# Designing a nanobody against an EthD domain-containing protein

The target is a bacterial EthD domain-containing protein, possibly a single domain of it: MIKRVSFLRRKEGMDREAFLAHWTGPHAAIVRQLPGLRGLRFGRVQSWTPEEAAWDGVGEVWFDSIEAAHEAFATEPYLAMLIADRKLFIGEAQSCFVEEQTVVPPPDGR

The starting nanobody, numbered sequentially along its chain: QVQLVESGGGLVQAEGSLRLSCLVSGDVDDEYVIGWYRQAPGKQREFVARIDSYDYPKYADSVRGRFTISKDNSKKTLYLQMGSLQPEDTAVYYCRLASGGSYWGQGTQVTVSS

This is the structural model for those sequences.
């Protein structure tokens, strides 16, 4: 199982709650349609160190494989939809793909 | 404004090699997909190869093992190294970028003679 982790910062001047609402609403609605999607989680950043480097949100998306993950984000019409939607609310983003190893299972099924 | 300019097309004999270049200018998002498509006379435009901002490539089955896609971020240039060329590879080759929109180059002609 492969997870894409994304750190997101809102556009300069954008209200933080407006950013979070868009991400969990319209943006998530596009992400839910990605082929091969196995899971989607949204983390609202509560604190960060150092404060001046703070991100607003952490997104997590699961796929069966690295190939499935890259294919999902490169497949039309979702590629075009995601690119256009990101411009509405994201000021900066950094992302990576990880293979997870569970050492202690999270509560309530993750 | 994003602009794409292809170069490197030409006439080559079967089993020969050619390298296409696509120069990208303008502001490009950190998240993108860039690649090559081709159109032979009387046919629809078809996917050849692509590479994303994570440097993860994909190839059409018809070119896998013969073509290699790569990019040089410092030169803002996408490459397609084409080897073992066959007459069926004859087409206009187009560069495409998906980054905040869909952008196409004007194409470069590749002609493979037998």
């Amino acid at each position: 199982m492969i997870k894409r982790v994304s750190f997101l910062r809102r556009k300069e001047g954008m209200d933080r709650e407006a950013f979070l609402a868009h991400w969990t609403g319209p943006h998530a609605a596009i992400v839910r349609q990605l082929p091969g999607l196995r899971g989607l989680r949204f983390g609202r950043v509560q604190s960060w160190t150092p404060e001046e480097a703070a991100w607003d949100g952490v997104g997590e998306v699961w796929f069966d494989s690295i190939e499935a993950a890259h294919e999902a984000f490169a497949t039309e019409p979702y590629l075009a939809m995601l690119i256009a939607d990101r411009k509405l609310f994201i000021g900066e983003a950094q992302s990576c793909f990880v293979e997870e190893q569970t050492v202690v299972p999270p509560p309530d099924g993750r | 404004q994003v602009q794409l300019v292809e170069s490197g097309g030409g006439l080559v004999q079967a089993e020969g090699s050619l390298r296409l270049s696509c120069l990208v200018s303008g502001d490009v998002d950190d998240e993108y997909v860039i690649g090559w498509y081709r159109q032979a006379p009387g046919k629809q435009r078809e996917f050849v190869a692509r590479i994303d901002s994570y440097d993860y490539p994909k190839y059409a089955d018809s070119v896998r093992g013969r073509f290699t896609i790569s990019k040089d971020n410092s030169k803002k240039t996408l490459y397609l190294q084409m080897g073992s060329l066959q007459p069926e590879d004859t087409a206009v080759y187009y560069c495409r970028l998906a980054s905040g929109g869909s952008y196409w180059g004007q194409g470069t002609q590749v002609t493979v003679s037998s």

All structures and changes in binding described here are computed predictions, not measurements.

## The CDR2 loop

Round 1. What happens with Y54R, which trades an aromatic ring in the binder's CDR2 for a positive charge?

Result: The mutation is predicted to impair binding greatly. Tyr54 rests against the target's His70, Ser95 and Phe97, while the arginine variant cannot be placed reliably. A flexible, charged chain is probably a poor substitute for a ring on this partly aromatic surface.

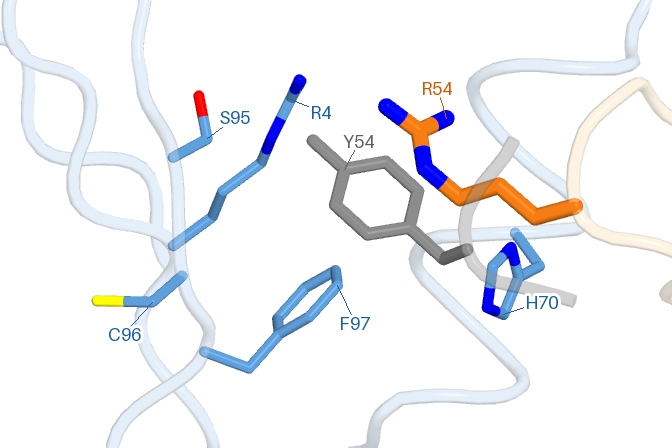
Y54R near target Arg4, His70, Ser95, Cys96 and Phe97, with the old side chain gray, the new one orange and target residues blue. In every panel, a dashed line is a polar contact in that particular model; the text follows the consensus of the predictions, so the two can differ.

Round 2. How does Y56H, a smaller and more polar ring further along CDR2, compare?

Result: Predicted binding is sharply reduced. Tyr56 lies across the target's Ile66, Glu67 and His70, at the start of a helix. No dependable pose emerges with histidine, which may be too small to cover that patch.

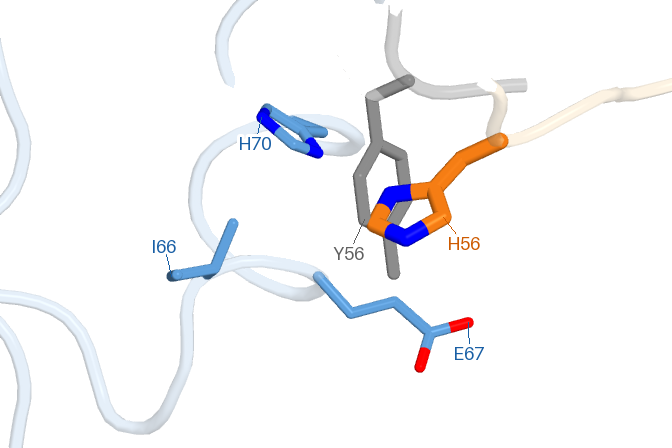
Y56H with target Ile66, Glu67 and His70.

Round 3. What about Y56L, which puts a branched hydrophobic side chain there?

Result: Predicted affinity is much lower, and the binding mode is again uncertain. Leucine might seem a natural partner for target Ile66, but it lacks tyrosine's flat face, reach and hydroxyl. Hydrophobicity alone appears insufficient.

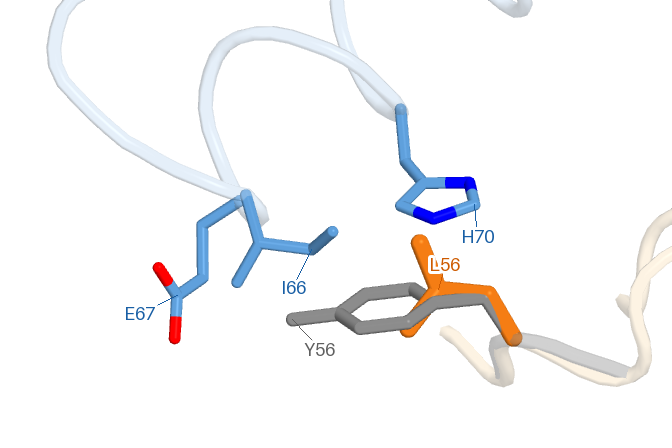
Y56L, overlaid on the earlier design's pose, with target Ile66, Glu67 and His70.

Round 4. What does K58Y do by replacing a CDR2 lysine with an aromatic residue?

Result: The modelled interface deteriorates severely. Lys58 lies against the target's helical Glu71 and forms a salt bridge with it. Tyrosine cannot supply that charge pairing, a plausible cost, though the variant's position is too uncertain to inspect.

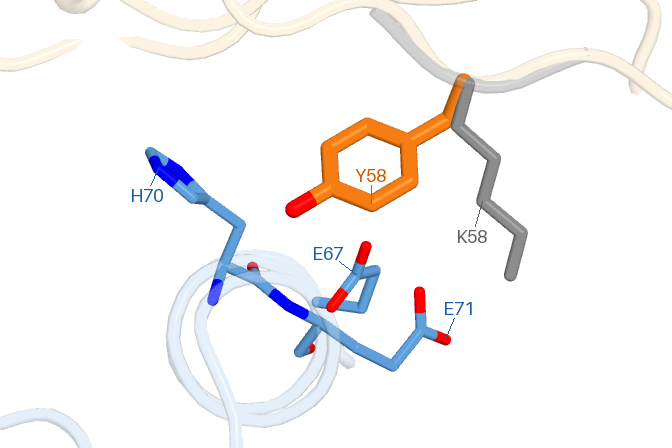
K58Y, overlaid on the earlier design's pose, with target Glu67, His70 and Glu71.

Round 5. How does the design respond to D52Y, from a short acid to a bulky ring in CDR2?

Result: Predicted binding is reduced. Asp52 makes a hydrogen bond to target His70, and the tyrosine variant has no trustworthy pose. The ring may be too large for a spot suited to a compact polar group.

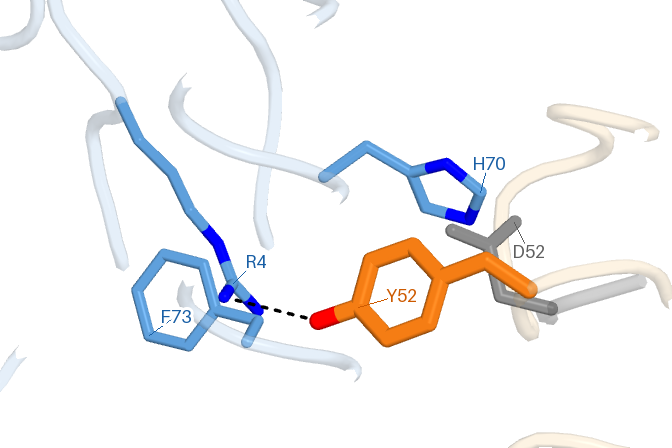
D52Y with target Arg4, His70 and Phe73.

Round 6. What follows from Y54W, which enlarges the ring system at binder position 54?

Result: The mutation is predicted to improve binding greatly, and this design becomes the running best. Trp54 keeps tyrosine's contacts with target His70, Ser95 and Phe97 and adds Cys96. Its broader face probably covers the space between helix and strand more fully. Elsewhere, binder Asp29 gains packing on target Ile83, while binder Arg50 and Ala98 lose theirs on target Ala74 and Leu79, respectively.

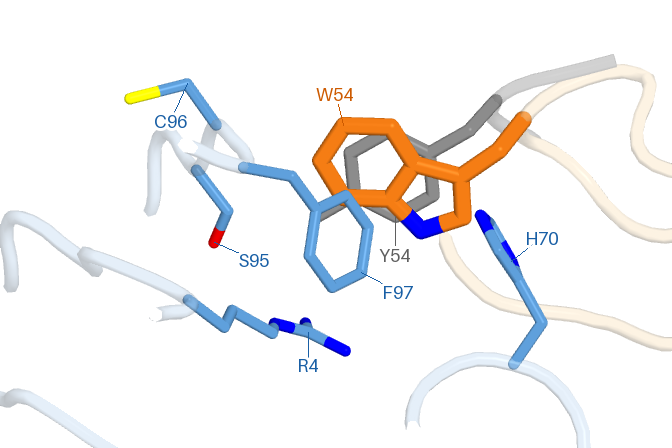
Y54W with target Arg4, His70, Ser95, Cys96 and Phe97.

Round 7. With Trp54 in place, what is the effect of K58R, one positive residue for another?

Result: Predicted affinity is far lower. Arg58 retains both the packing and the salt bridge with target Glu71, and the visible loss is binder Tyr56's contact with target Ile66. The larger head group may disturb its neighbour, but the contacts do not fully explain so large a drop.

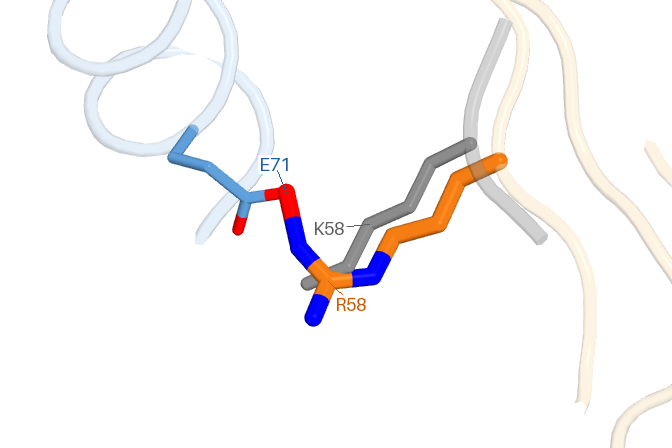
K58R with target Glu71.

Round 8. How does Y56D, a short acidic side chain in CDR2, fare?

Result: Predicted binding is greatly reduced, and no reliable pose is found. In the running best, Tyr56 covers target Ile66, Glu67 and His70 and also hydrogen-bonds to Glu67. Aspartate gives up the ring and would presumably bring a negative charge close to that glutamate.

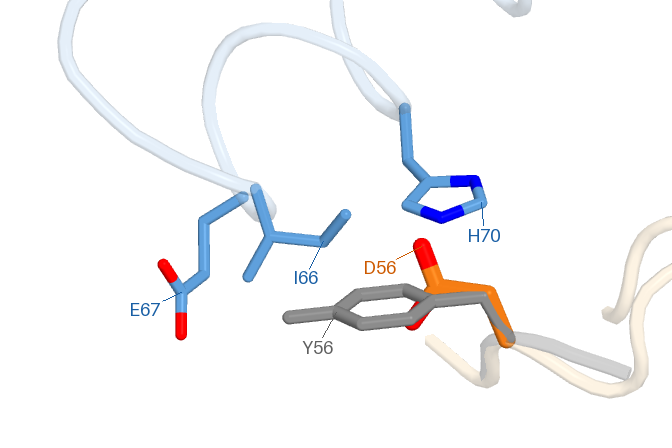
Y56D, overlaid on the earlier design's pose, with target Ile66, Glu67 and His70.

## CDR3 and CDR2 along the target's helices

Round 9. What happens when A98R puts a long, basic side chain into CDR3?

Result: The modelled interface improves, and Arg98 joins Trp54 in the running best. Ala98 only grazes target Glu76, Leu79 and Ile83. Arginine lies along Glu76, a loop residue, forms a salt bridge with it and hydrogen-bonds to the backbone of target Ala74. It seems to reach partners that alanine is too short to engage.

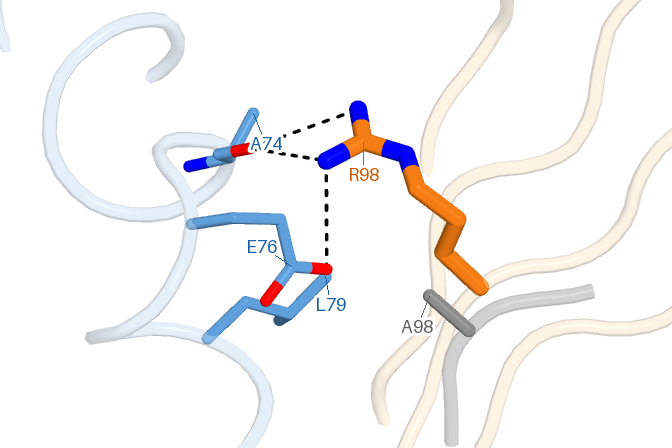
A98R with target Ala74, Glu76 and Leu79.

Round 10. Back in CDR2, what does K58H bring?

Result: The mutation is predicted to impair binding. The salt bridge from Lys58 to target Glu71 gives way to a faint touch, as might be expected of a shorter, mostly neutral residue. Binder Glu31 also loses its salt bridge to target Arg86, and binder Tyr56 slips off target Ile66. With the tyrosine and arginine variants, this suggests that both lysine's charge and its slender shape matter.

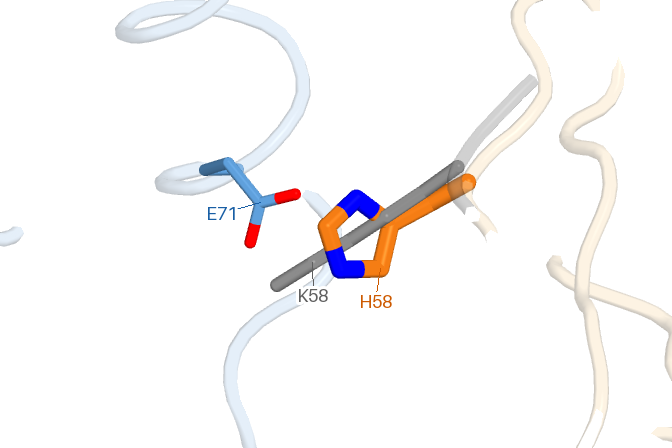
K58H with target Glu71.

Round 11. What comes of S99I, from a small polar residue to a branched hydrophobic one in CDR3?

Result: Predicted affinity is lower. Ser99 sits at the fringe of target Leu79, Ala80 and Ile83, and isoleucine merely brushes Ile83. Binder Asp29 exchanges its packing on Ile83 for a salt bridge with target Lys87. The extra bulk apparently finds no surface to settle on.

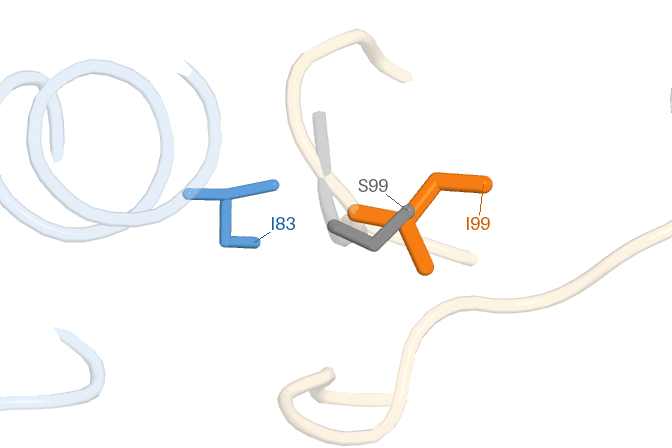
S99I with target Ile83.

Round 12. How does Y56D behave now that the running best also carries Arg98?

Result: Once more, the modelled interface deteriorates severely. Tyrosine's packing on target Ile66, Glu67 and His70 is replaced by no arrangement that can be trusted. The CDR3 gain evidently cannot compensate, and all the replacements at position 56 point to a need for tyrosine's large ring.

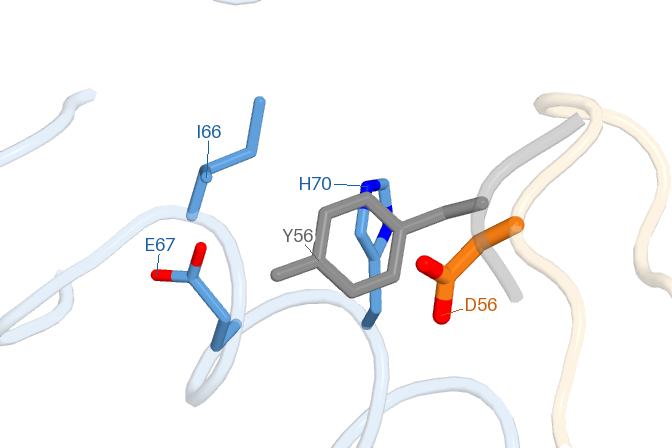
Y56D in the design carrying Arg98, with target Ile66, Glu67 and His70.

## CDR1 and CDR2

Round 13. What is the effect of E31Y, which swaps a CDR1 acid for an aromatic ring?

Result: Predicted binding is reduced. Glu31 forms salt bridges with the target's Arg4, on a strand, and Arg86, on a helix. Tyr31 packs against Ile83 and Arg86 instead. Binder Trp54 trades target Ser95 and Cys96 for Arg4, and binder Arg98 gains target Leu79. The new packing seems not to repay the lost charge pairing.

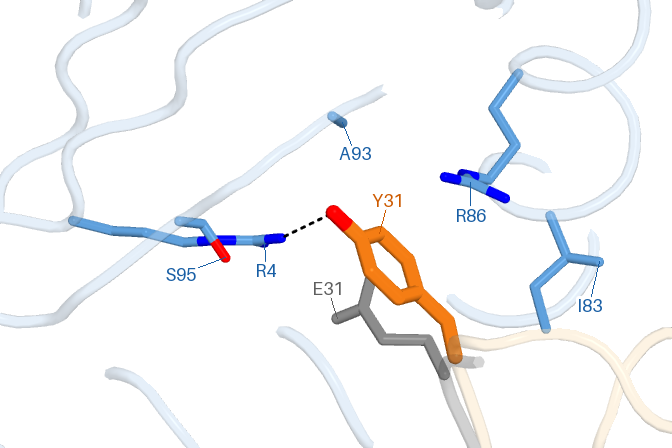
E31Y with target Arg4, Ile83, Arg86, Ala93 and Ser95.

Round 14. And R50I, which makes a basic position at the start of CDR2 hydrophobic?

Result: Predicted affinity falls steeply. Arg50 forms a salt bridge with target Glu71, whereas Ile50 makes no lasting contact with the target. Binder Glu31 loses its bridge to target Arg86 and binder Tyr56 its packing on target Ile66, although Glu31 and Trp54 pick up target Ile83 and Arg4, respectively. Lys58 alone appears insufficient to hold Glu71's part of the interface.

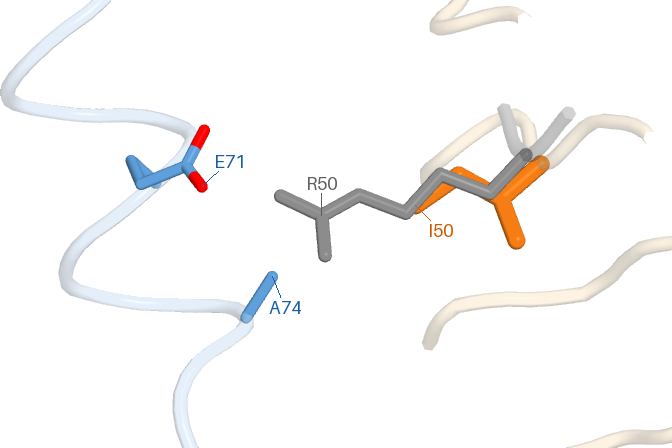
R50I with target Glu71 and Ala74.

Round 15. How does W54L, an aliphatic side chain in place of the indole, compare?

Result: The mutation is predicted to impair binding substantially. Leu54 still touches target His70 and Phe97 but no longer reaches Ser95 or Cys96. Binder Glu31 swaps its salt bridge with target Arg86 for packing on Arg86 and Ile83, and binder Arg98 gains target Leu79. Tryptophan outperforming tyrosine, with leucine and arginine well behind, suggests that this site rewards a broad aromatic surface.

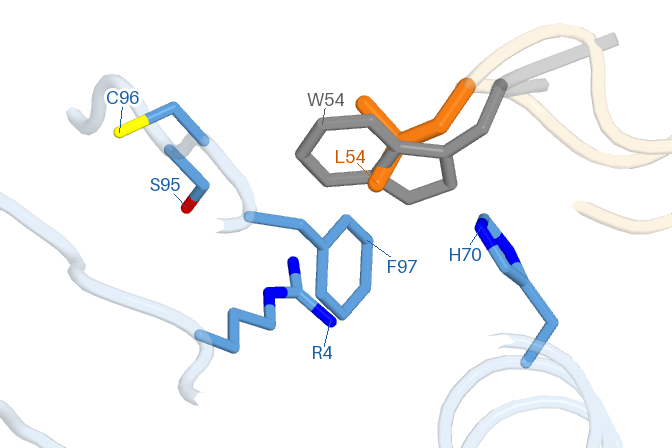
W54L with target Arg4, His70, Ser95, Cys96 and Phe97.

## CDR3 and the His70 contact

Round 16. What happens when G100L gives a CDR3 glycine a hydrophobic side chain?

Result: Predicted affinity is higher, and Leu100 is carried forward with Trp54 and Arg98. Gly100 scarcely meets target Ala80 and Ile83. Leucine settles on Ile83, Ala84 and Lys87 along a helix face, and binder Asp29 gains a salt bridge with Lys87. Unlike isoleucine at position 99, it seems well placed to bury nonpolar surface.

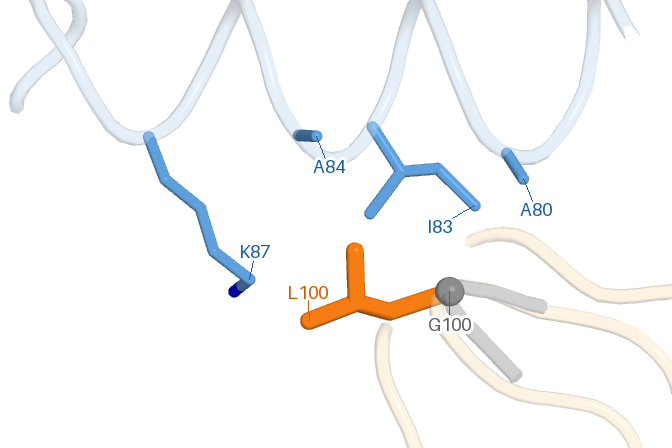
G100L with target Ala80, Ile83, Ala84 and Lys87.

Round 17. What does D52N do by removing a CDR2 charge while keeping the shape?

Result: Predicted binding is essentially unchanged, so the running best keeps Asp52. Asparagine preserves the hydrogen bond to target His70, and binder Lys58 gains packing on target Glu71. The hydrogen bond appears to count for more than the negative charge.

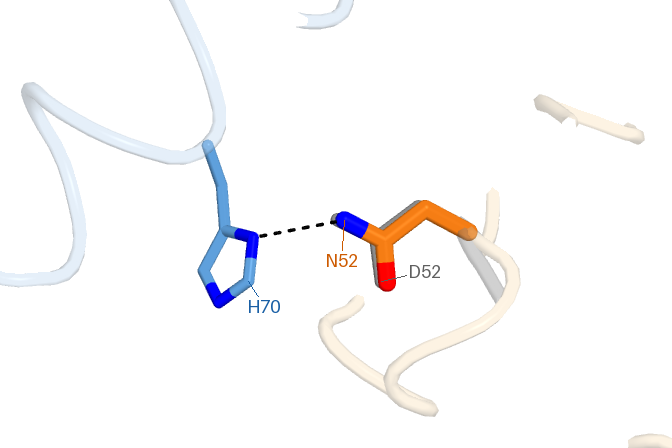
D52N with target His70.

Round 18. What about D52S, a shorter polar side chain at the same position?

Result: The modelled interface deteriorates. The hydrogen bond to target His70 fades to a marginal contact, and binder Leu100 loses its packing on target Ile83. Serine is probably too short and tyrosine too bulky, while aspartate and asparagine have the reach that suits this spot.

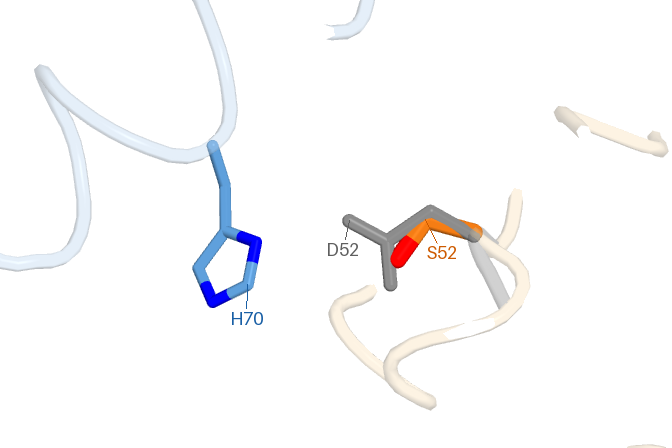
D52S with target His70.

Round 19. How does R98W, from a basic side chain to a large aromatic one in CDR3, fare?

Result: Predicted affinity stays about the same, and Arg98 is retained. Trp98 loses the salt bridge but still packs on target Glu76 and hydrogen-bonds to the backbone of Ala74. Contact with target Leu79 passes from binder Val33 to Glu31. The advantage over alanine may therefore lie in reach and hydrogen bonding, with charge being optional.

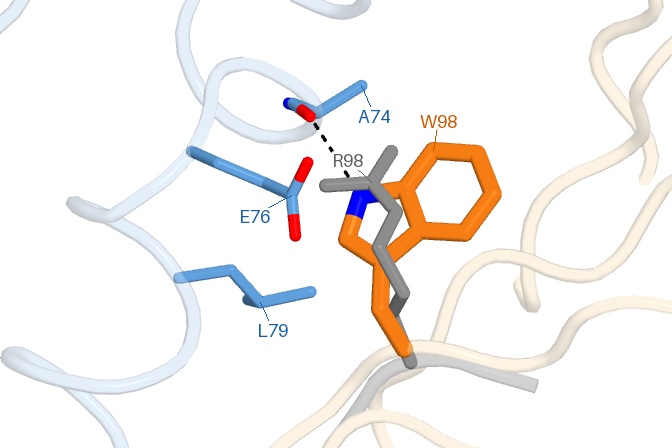
R98W with target Ala74, Glu76 and Leu79.

## What this target wants from a binder

The best design overall is Y54W+A98R+G100L, with a confidently modelled interface and much higher predicted affinity than the start: QVQLVESGGGLVQAEGSLRLSCLVSGDVDDEYVIGWYRQAPGKQREFVARIDSWDYPKYADSVRGRFTISKDNSKKTLYLQMGSLQPEDTAVYYCRLRSLGSYWGQGTQVTVSS

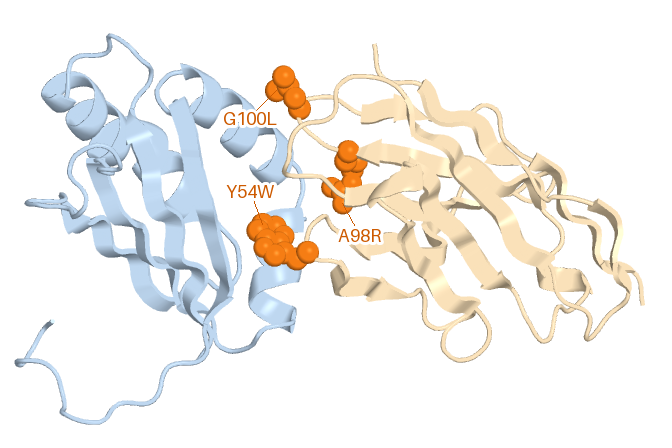
The final complex, with the target pale blue, the binder pale orange and the side chains that differ from the start as orange spheres.

The predictions favor large aromatic residues in CDR2 on either side of target His70. Tryptophan is preferred at binder position 54, where it finally rests on target Arg4, His70 and Phe97, and tyrosine at 56, over Ile66, Glu67 and His70. Position 52 suits aspartate or asparagine, each able to hydrogen-bond to His70.

They also favor matched charges around these rings: binder Arg50 and Lys58 facing target Glu71, and binder Glu31 facing Arg4 and Arg86. Binder Asp29 pairs with target Lys87, Arg96 pairs with Glu76, and Val33 packs on Ala74 and Leu79, though none of these binder positions is tested by mutation.

In CDR3, the models prefer a large hydrogen-bond donor at 98, arginine or tryptophan, reaching target Glu76 and the Ala74 backbone. Leucine at 100 covers the helix face at target Ile83, Ala84 and Lys87.

The predictions argue against smaller or non-aromatic residues at binder positions 54 and 56, a much shorter or bulkier one at 52, and isoleucine at 99. They likewise disfavor trading the salt bridges at 31, 50 or 58 for uncharged bulk, and at 58 even the charge-preserving arginine is a poor substitute for lysine.